# Designing a minibinder for a flavin reductase family protein

A tryptophan on a strand is the landmark of this binding site, which also offers phenylalanines and positively charged loops. The target is a flavin reductase family protein from Pseudonocardiaceae, and the binder is a helical minibinder of 93 residues.

Target sequence: MDADTFRHAMAQLAAPLTVLTCYGPSGEPIGLTVNAVCSVSASPPLVAVCLNRSNYSHDMVVAARRVCLHVLEPGQEGLAFHFAKPIDRFAGVSVLHGDAPELGDVRLRILCTPDGVRDGGDHTILLGRVVSVVSPEEGDGGGLVWHRRGPVDARRSA

Starting binder: SEDDERLEKFKKGMEEYLLKDAKEYYKEVKKLIKKEDKKELDKAYKEKAEGLKEFFDKMDLDEFYDMMQYNLSALQKFLLKHYKKFEKLLKRR

Backbone model:
């Protein structure tokens, strides 16, 4: 299968544009932009995150006690840009420090405990057992979605 | 296409954001390092900014999409190389 055919086909799959956070082995906050996140199970509550093995943060994320997934809102592309970096200074980012670093003004936060890995070729498939969810927005929130080659507003509000 | 226009806007936004971030970090580091190291820092910042522009200029939309979709490793390796120079000067302070 040529790369253009595969790329075009995968662009049809929608996924939330998220930032994953955790603490590294020295207690340093880590953030990483990801979009390979999906629901796996309701009982038990599981999500999956695909992490490229060559990613700078890979080993630290896999070994973390807790990870937090943050679904971004439309207009928060800057957070996705910020956390695309290998070293994240968190300067200028509003953070609550708990079991994992928590970003405040996002569409959805999902706190997970890593609960196993699977071989995904050049990626590790990390299973996360969901501990808690927080949605700060009431009634009309849309998420920032990676779909059709880029970010879109899940609400499609006109 | 509309999808390509959206992706191009996102790519340009990422470049602009990262250039701004590099400038802000450079200003912070400059305040902290030894006076005699400031010329070395200025040179490192100029190389980082020019290199970042070139990194995005060489990348077409398909390459940018692949990076965002599957792995930010190329960008992360590039950035790490240049942050390392700043951190070396900070250790000498």
């Amino acid at each position: 299968m040529d790369a253009d055919t595969f790329r075009h086909a995968m662009a049809q799959l929608a996924a939330p544009l998220t930032v994953l956070t955790c603490y590294g082995p020295s207690g340093e906050p880590i953030g990483l932009t990801v979009n390979a996140v999906c629901s796996v199970s309701a009982s038990p509550p599981l999500v999956a995150v695909c992490l490229n093995r060559s990613n700078y943060s890979h080993d630290m994320v896999v070994a973390a006690r807790r990870v937090c997934l943050h679904v971004l809102e439309p207009g928060q592309e800057g957070l996705a840009f910020h956390f695309a970096k290998p070293i994240d200074r968190f300067a200028g980012v509003s953070v609550l420090h708990g079991d994992a670093p928590e970003l405040g003004d996002v569409r959805l936060r999902i706190l997970c405990t890593p609960d196993g890995v699977r071989d995904g070729g050049d990626h590790t498939i990390l299973l996360g057992r969901v501990v808690s969810v927080v949605s700060p927005e009431e009634g009309d929130g849309g998420g920032l979605v990676w779909h059709r080659r880029g970010p879109v507003d899940a609400r499609r509000s006109a | 296409s509309e999808d390509d226009e959206r992706l191009e806007k996102f790519k340009k936004g990422m470049e602009e954001y990262l250039l701004k971030d590099a400038k802000e970090y450079y200003k912070e580091v400059k305040k902290l390092i030894k006076k005699e190291d400031k010329k070395e820092l200025d040179k490192a910042y100029k190389e980082k900014a020019e290199g970042l522009k070139e990194f995005f200029d060489k990348m077409d939309l398909d390459e940018f999409y692949d990076m965002m979709q599957y792995n930010l490793s190329a960008l992360q390796k590039f950035l790490l190389k240049h942050y390392k120079k700043f951190e070396k000067l900070l250790k000498r302070r």

All structures and binding effects here are inferred by computation, not measured. Each variant is compared with the reference, the best design so far. Substitutions are always in the binder, and target residues are identified as such.

1. In helix 1, Arg6 hydrogen-bonds to the target's backbone at His147, Arg148 and Pro151, while Leu7 rests against target Trp146 and Arg149. Imagine making Arg6Met and Leu7Glu together: how would affinity compare? It is predicted to be far lower, and the binder cannot be placed reliably. Methionine cannot supply arginine's hydrogen bonds, and glutamate brings charge to a hydrophobic contact, so either could be responsible.

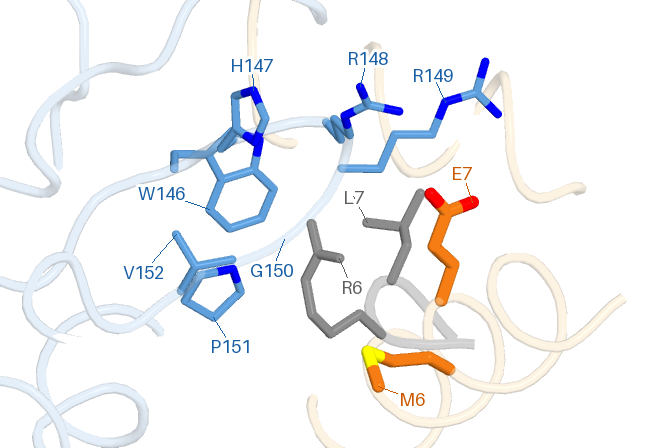
Arg6Met and Leu7Glu near target Trp146 through Val152, with old side chains gray, new ones orange and target residues blue. Only one of the repeated predictions is pictured each time, with dashes for its possible hydrogen bonds; the discussion ignores those that don't recur across predictions.

2. Is Leu7Asp with Glu28Asn an upgrade, given that Leu7 meets target Trp146 and Arg149 while Glu28, farther along helix 1, has no lasting contact? No, it is a large predicted downgrade, leaving the binding mode uncertain. Leu7Asp is the likelier cause, since a short, charged side chain replaces leucine's nonpolar surface.

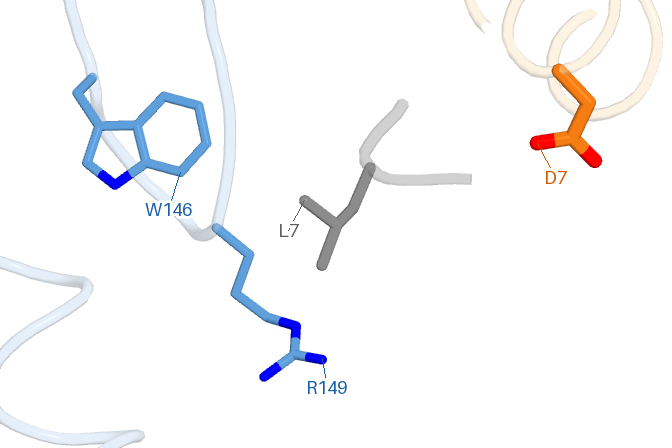
Leu7Asp, overlaid on the earlier pose, near target Trp146 and Arg149.

3. Tyr70 in helix 3 touches target Phe6, and its backbone hydrogen-bonds to target Asn52 and His123. Leu80 in helix 4 lies against target Tyr56. Do Tyr70Ala and Leu80Gln make the better binder? No, the variant is predicted to be far worse, with no dependable placement. Both substitutions remove hydrophobic surface, a plausible cause, though their effects cannot be separated.

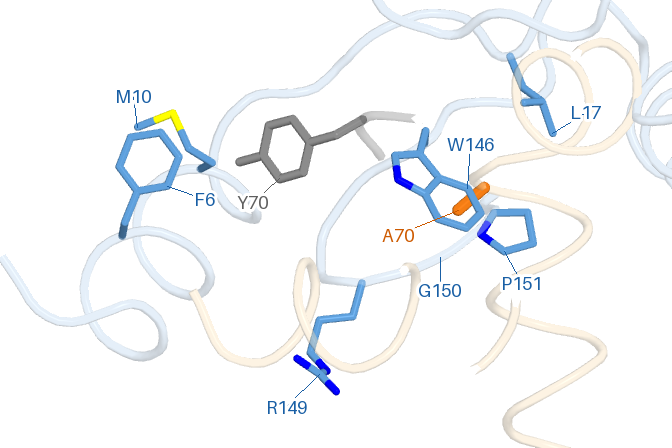
Tyr70Ala, overlaid on the earlier pose, with target Phe6, Met10 and Trp146.

4. Tyr65 in helix 3 nestles among target Arg7, Ala11, Trp146 and Arg149. Should Tyr65Met go forward for affinity maturation? No, it is expected to undermine binding. Methionine retains only target Ala11 and Arg149, although binder Tyr83 picks up target Ile87. A slender chain probably cannot cover the patch that the broad ring spans.

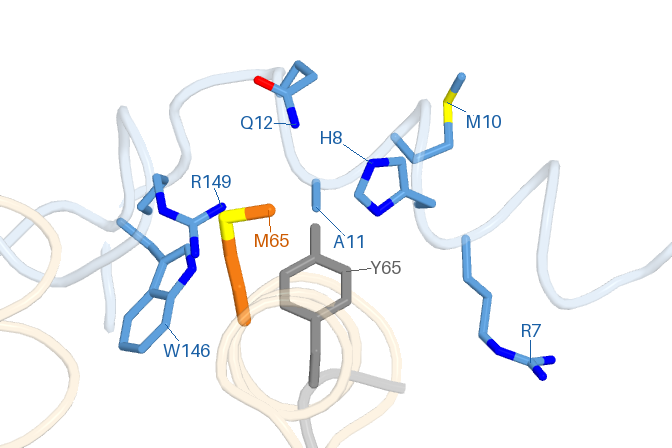
Tyr65Met among target Arg7, Ala11, Trp146 and Arg149.

5. Leu7 contacts target Trp146 and Arg149, and Leu72, in the loop between helices 3 and 4, contacts target Ala84. Is there any binding penalty from Leu7Val with Leu72Phe? Yes, a large one is predicted, and no trustworthy complex emerges. Valine is shorter than leucine and less comfortable in a helix, while phenylalanine may crowd the loop; either could matter.

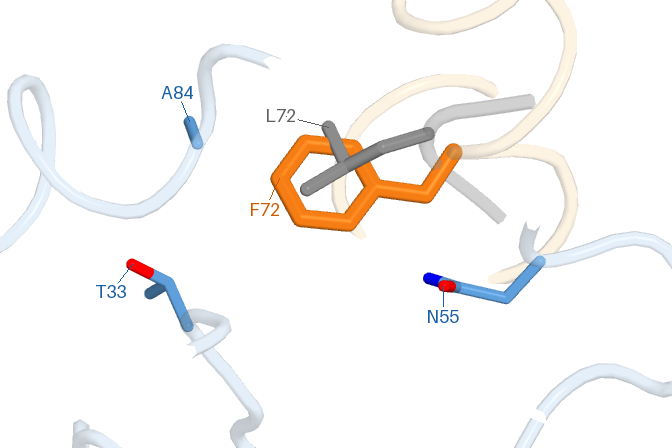
Leu72Phe with target Thr33, Asn55 and Ala84.

6. Phe10 in helix 1 sits among target Leu17, Glu77, Phe81, Trp146 and Pro151. Would you call Phe10Leu a gain or a loss? The prediction is a heavy loss, with the binder's position unresolved. Leucine is also hydrophobic, so this pocket seems to need the ring's size or flat aromatic face.

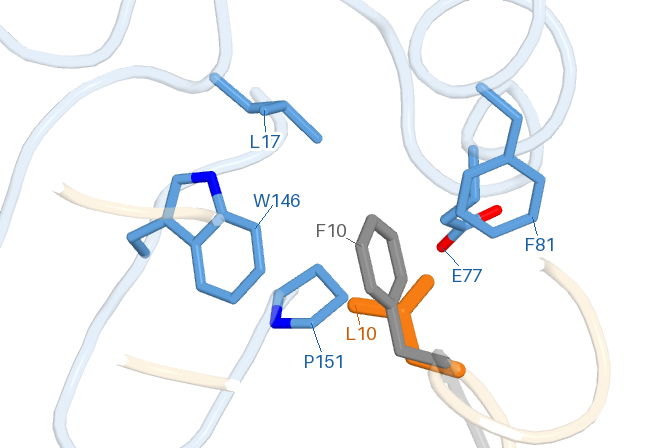
Phe10Leu among target Leu17, Phe81, Trp146 and Pro151.

7. In helix 4, Leu80 leans on target Tyr56, whereas Glu87 has no regular partner. Imagine a variant carrying Leu80Met and Glu87Ile: how would its affinity compare? Computed affinity falls far below that of the reference. No reliable arrangement is available to explain this, though a poorer fit at position 80 or the lost surface charge could contribute.

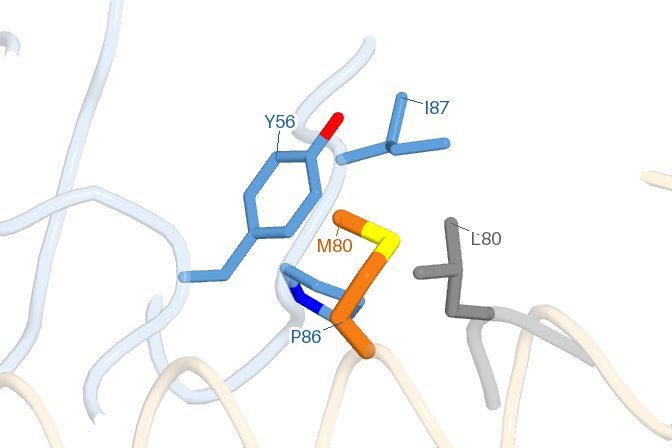
Leu80Met, overlaid on the earlier pose, near target Tyr56, Pro86 and Ile87.

8. Is Leu72Glu, which replaces the loop leucine touching target Ala84, an upgrade? Yes, it is a predicted upgrade and becomes the reference. Glu72 only grazes target Asn52, but binder Asn71 and Gln76 gain hydrogen bonds to the target backbone at Thr33 and Tyr56 respectively, and Tyr70 settles against target His123. Some contacts with target Leu17, Ala84 and Arg89 disappear. The benefit may come indirectly, from the loop and its neighbors resettling.

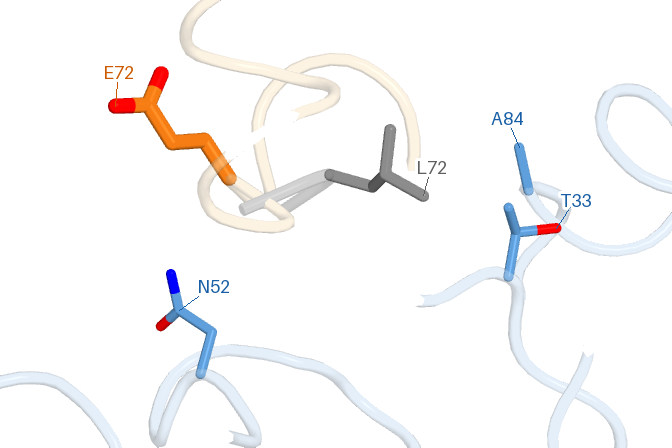
Leu72Glu with target Thr33, Asn52 and Ala84.

9. In helix 4, Leu79 meets target Lys85 and Pro86, and Tyr83 meets target Ile87. Is the variant with Leu79Tyr and Tyr83Asp the better binder? Yes, it is predicted to be, and both substitutions carry forward. Tyr79 keeps the same partners, while Asp83 makes no consistent contact. Binder Leu75 reaches target Ala84, and Asp21 loses its close packing with target Lys85. A ring may cover the proline better, or the acid may suit this partly basic loop; neither is tested alone.

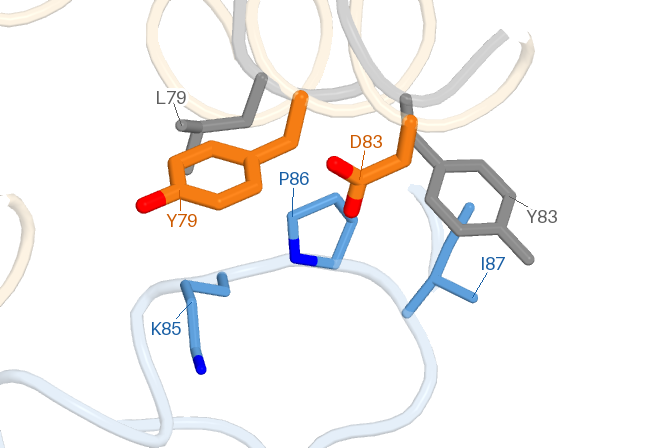
Leu79Tyr and Tyr83Asp beside target Lys85, Pro86 and Ile87.

10. Gly13 in helix 1 scarcely reaches target Phe81. Met68 in helix 3 touches target Trp146 and makes a backbone hydrogen bond to target Asn35. Should Gly13Ala and Met68Phe go forward? Yes, they boost modelled binding and join the reference. Ala13 now rests on target Phe81, Phe68 contacts target Leu17, Thr33 and Trp146 without the old hydrogen bond, and Asp83 reaches target Ile87. Both substitutions plausibly fill nonpolar space, and alanine may also steady the helix.

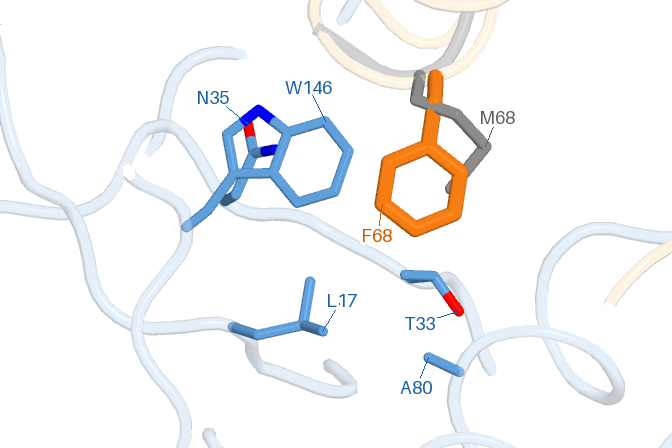
Met68Phe among target Leu17, Thr33, Asn35 and Trp146.

11. Tyr17 in helix 1 lies across target Gly78, Phe81 and His82, hydrogen-bonding to the histidine. Any penalty from Tyr17Thr? Yes, the computed penalty is large. Threonine keeps only target Phe81, and binder Arg6, Tyr65 and Leu75 also lose contacts. It is probably too short to replace either the ring's coverage or its hydrogen bond.

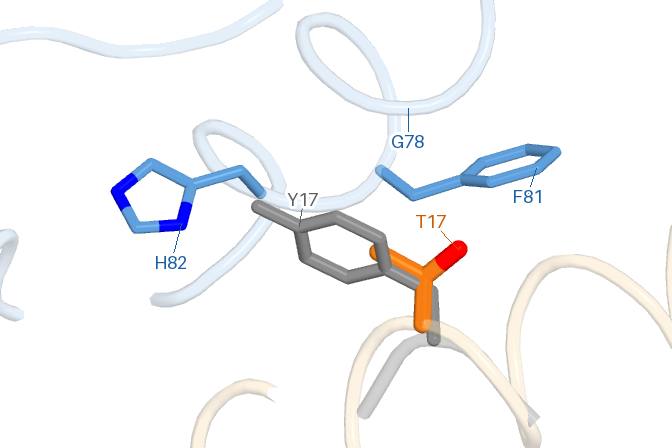
Tyr17Thr beside target Gly78, Phe81 and His82.

12. Arg6 bonds to the target backbone at His147, Arg148 and Pro151, despite the nearby positive charge of target Arg148. Leu18, also in helix 1, brushes target Phe81 and Lys85. Is Arg6Gln with Leu18Met a gain or a loss? It is a predicted loss. Gln6 bonds to the backbone of target Gly150 and Pro151, and Met18 lies against target Lys85. New hydrogen bonds form elsewhere, but the salt bridge from binder Asp62 to target Arg7 and contacts with target Thr33 vanish. Arginine's reach may outweigh its charge repulsion, though Leu18Met could share the blame.

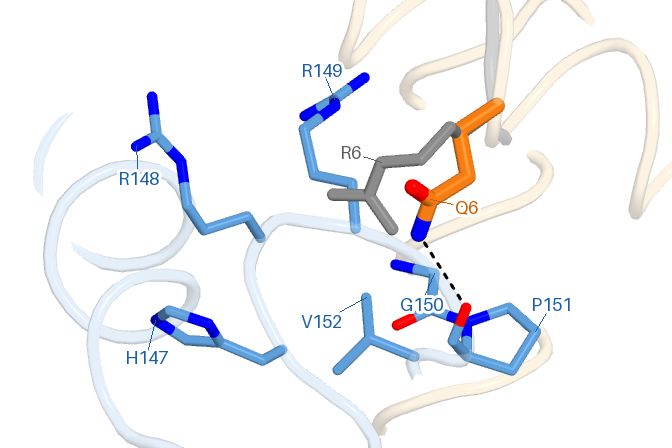
Arg6Gln beside target His147 through Val152.

13. Asp3 in helix 1 forms a salt bridge with target Arg148. Gln76 in helix 4 hydrogen-bonds to target Asn55 and Tyr56 and touches target Pro86. Imagine Asp3Glu with Gln76His: how would affinity compare? It is predicted to be roughly unchanged, so the reference stays. Glu3 preserves the bridge, while His76 touches target Tyr56 and Pro86 and bonds to the backbone of target Ala84. Gains and losses here and elsewhere apparently cancel.

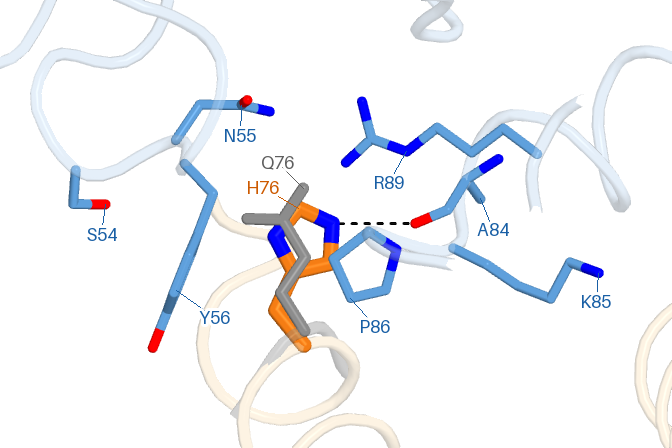
Gln76His among target Asn55, Tyr56, Ala84 and Pro86.

14. Is Asp3Trp, replacing that same acidic partner of target Arg148, an upgrade? No, the prediction is more of a sidegrade, and it is not kept. Trp3 spreads over target Gln12, Arg148 and Arg149, and this wider contact may offset the missing salt bridge.

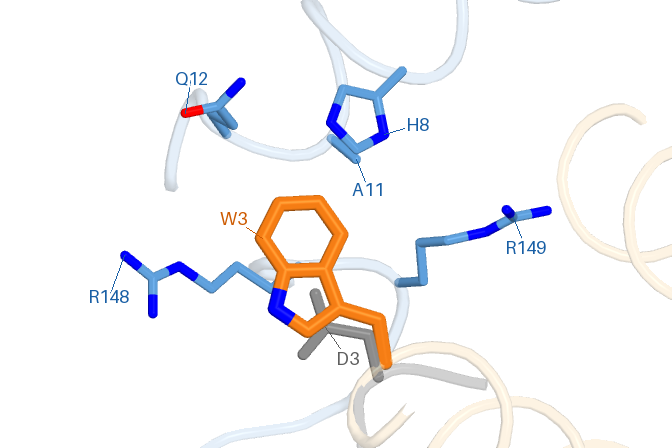
Asp3Trp near target Gln12, Arg148 and Arg149.

15. In helix 1, Phe10 now contacts target Phe81, Trp146 and Pro151, and Asp21 forms a salt bridge with target Lys85. Do Phe10Ile and Asp21Gln give the better binder? No, the variant is predicted to be far worse. Ile10 loses target Trp146 and Gln21 makes only glancing contacts, although binder Phe68 gains target Phe81. The Phe10Leu result points to the missing ring, but the broken salt bridge may contribute.

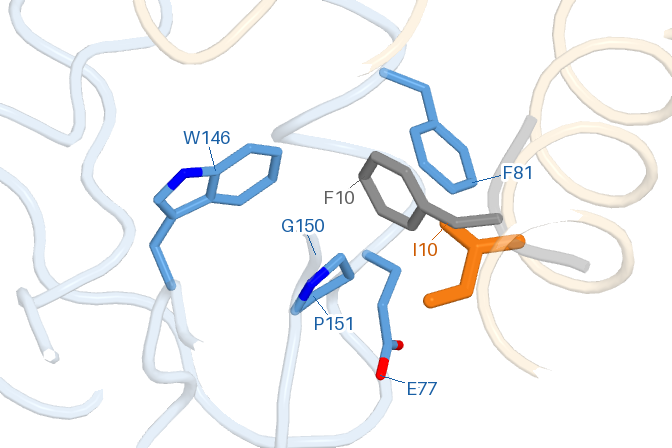
Phe10Ile among target Phe81, Trp146 and Pro151.

The best design is variant 10, which carries Gly13Ala, Met68Phe, Leu72Glu, Leu79Tyr and Tyr83Asp. It is predicted to bind far better than the start, with a confidently modelled interface.

Final binder: SEDDERLEKFKKAMEEYLLKDAKEYYKEVKKLIKKEDKKELDKAYKEKAEGLKEFFDKMDLDEFYDMFQYNESALQKFYLKHDKKFEKLLKRR

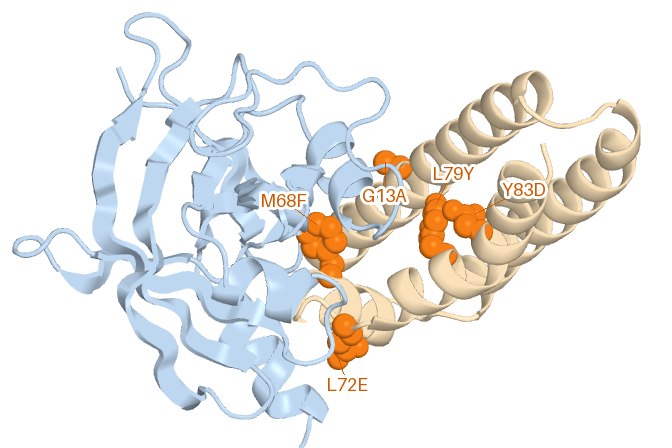
The final complex, with the target pale blue, the binder pale orange and side chains that differ from the start as orange spheres.

Against this target, the predictions favor aromatic binder residues around target Trp146 and Phe81. Phe10, Tyr17 and Tyr65 have the clearest support, since a smaller, nonaromatic replacement for each lowers predicted binding on its own. Glu72 is favored in the loop, while Ala13 with Phe68, and Tyr79 with Asp83, are supported only as pairs.

Paired substitutions also suggest keeping arginine at binder position 6 for hydrogen bonds to the target backbone, leucine at 7 and 80 for hydrophobic contact, and perhaps tyrosine at 70. Position 3 tolerates an acid or a large ring, and 76 appears to accept histidine. The predictions argue against shrinking the central aromatic side chains and, less certainly, against shortening or charging Leu7.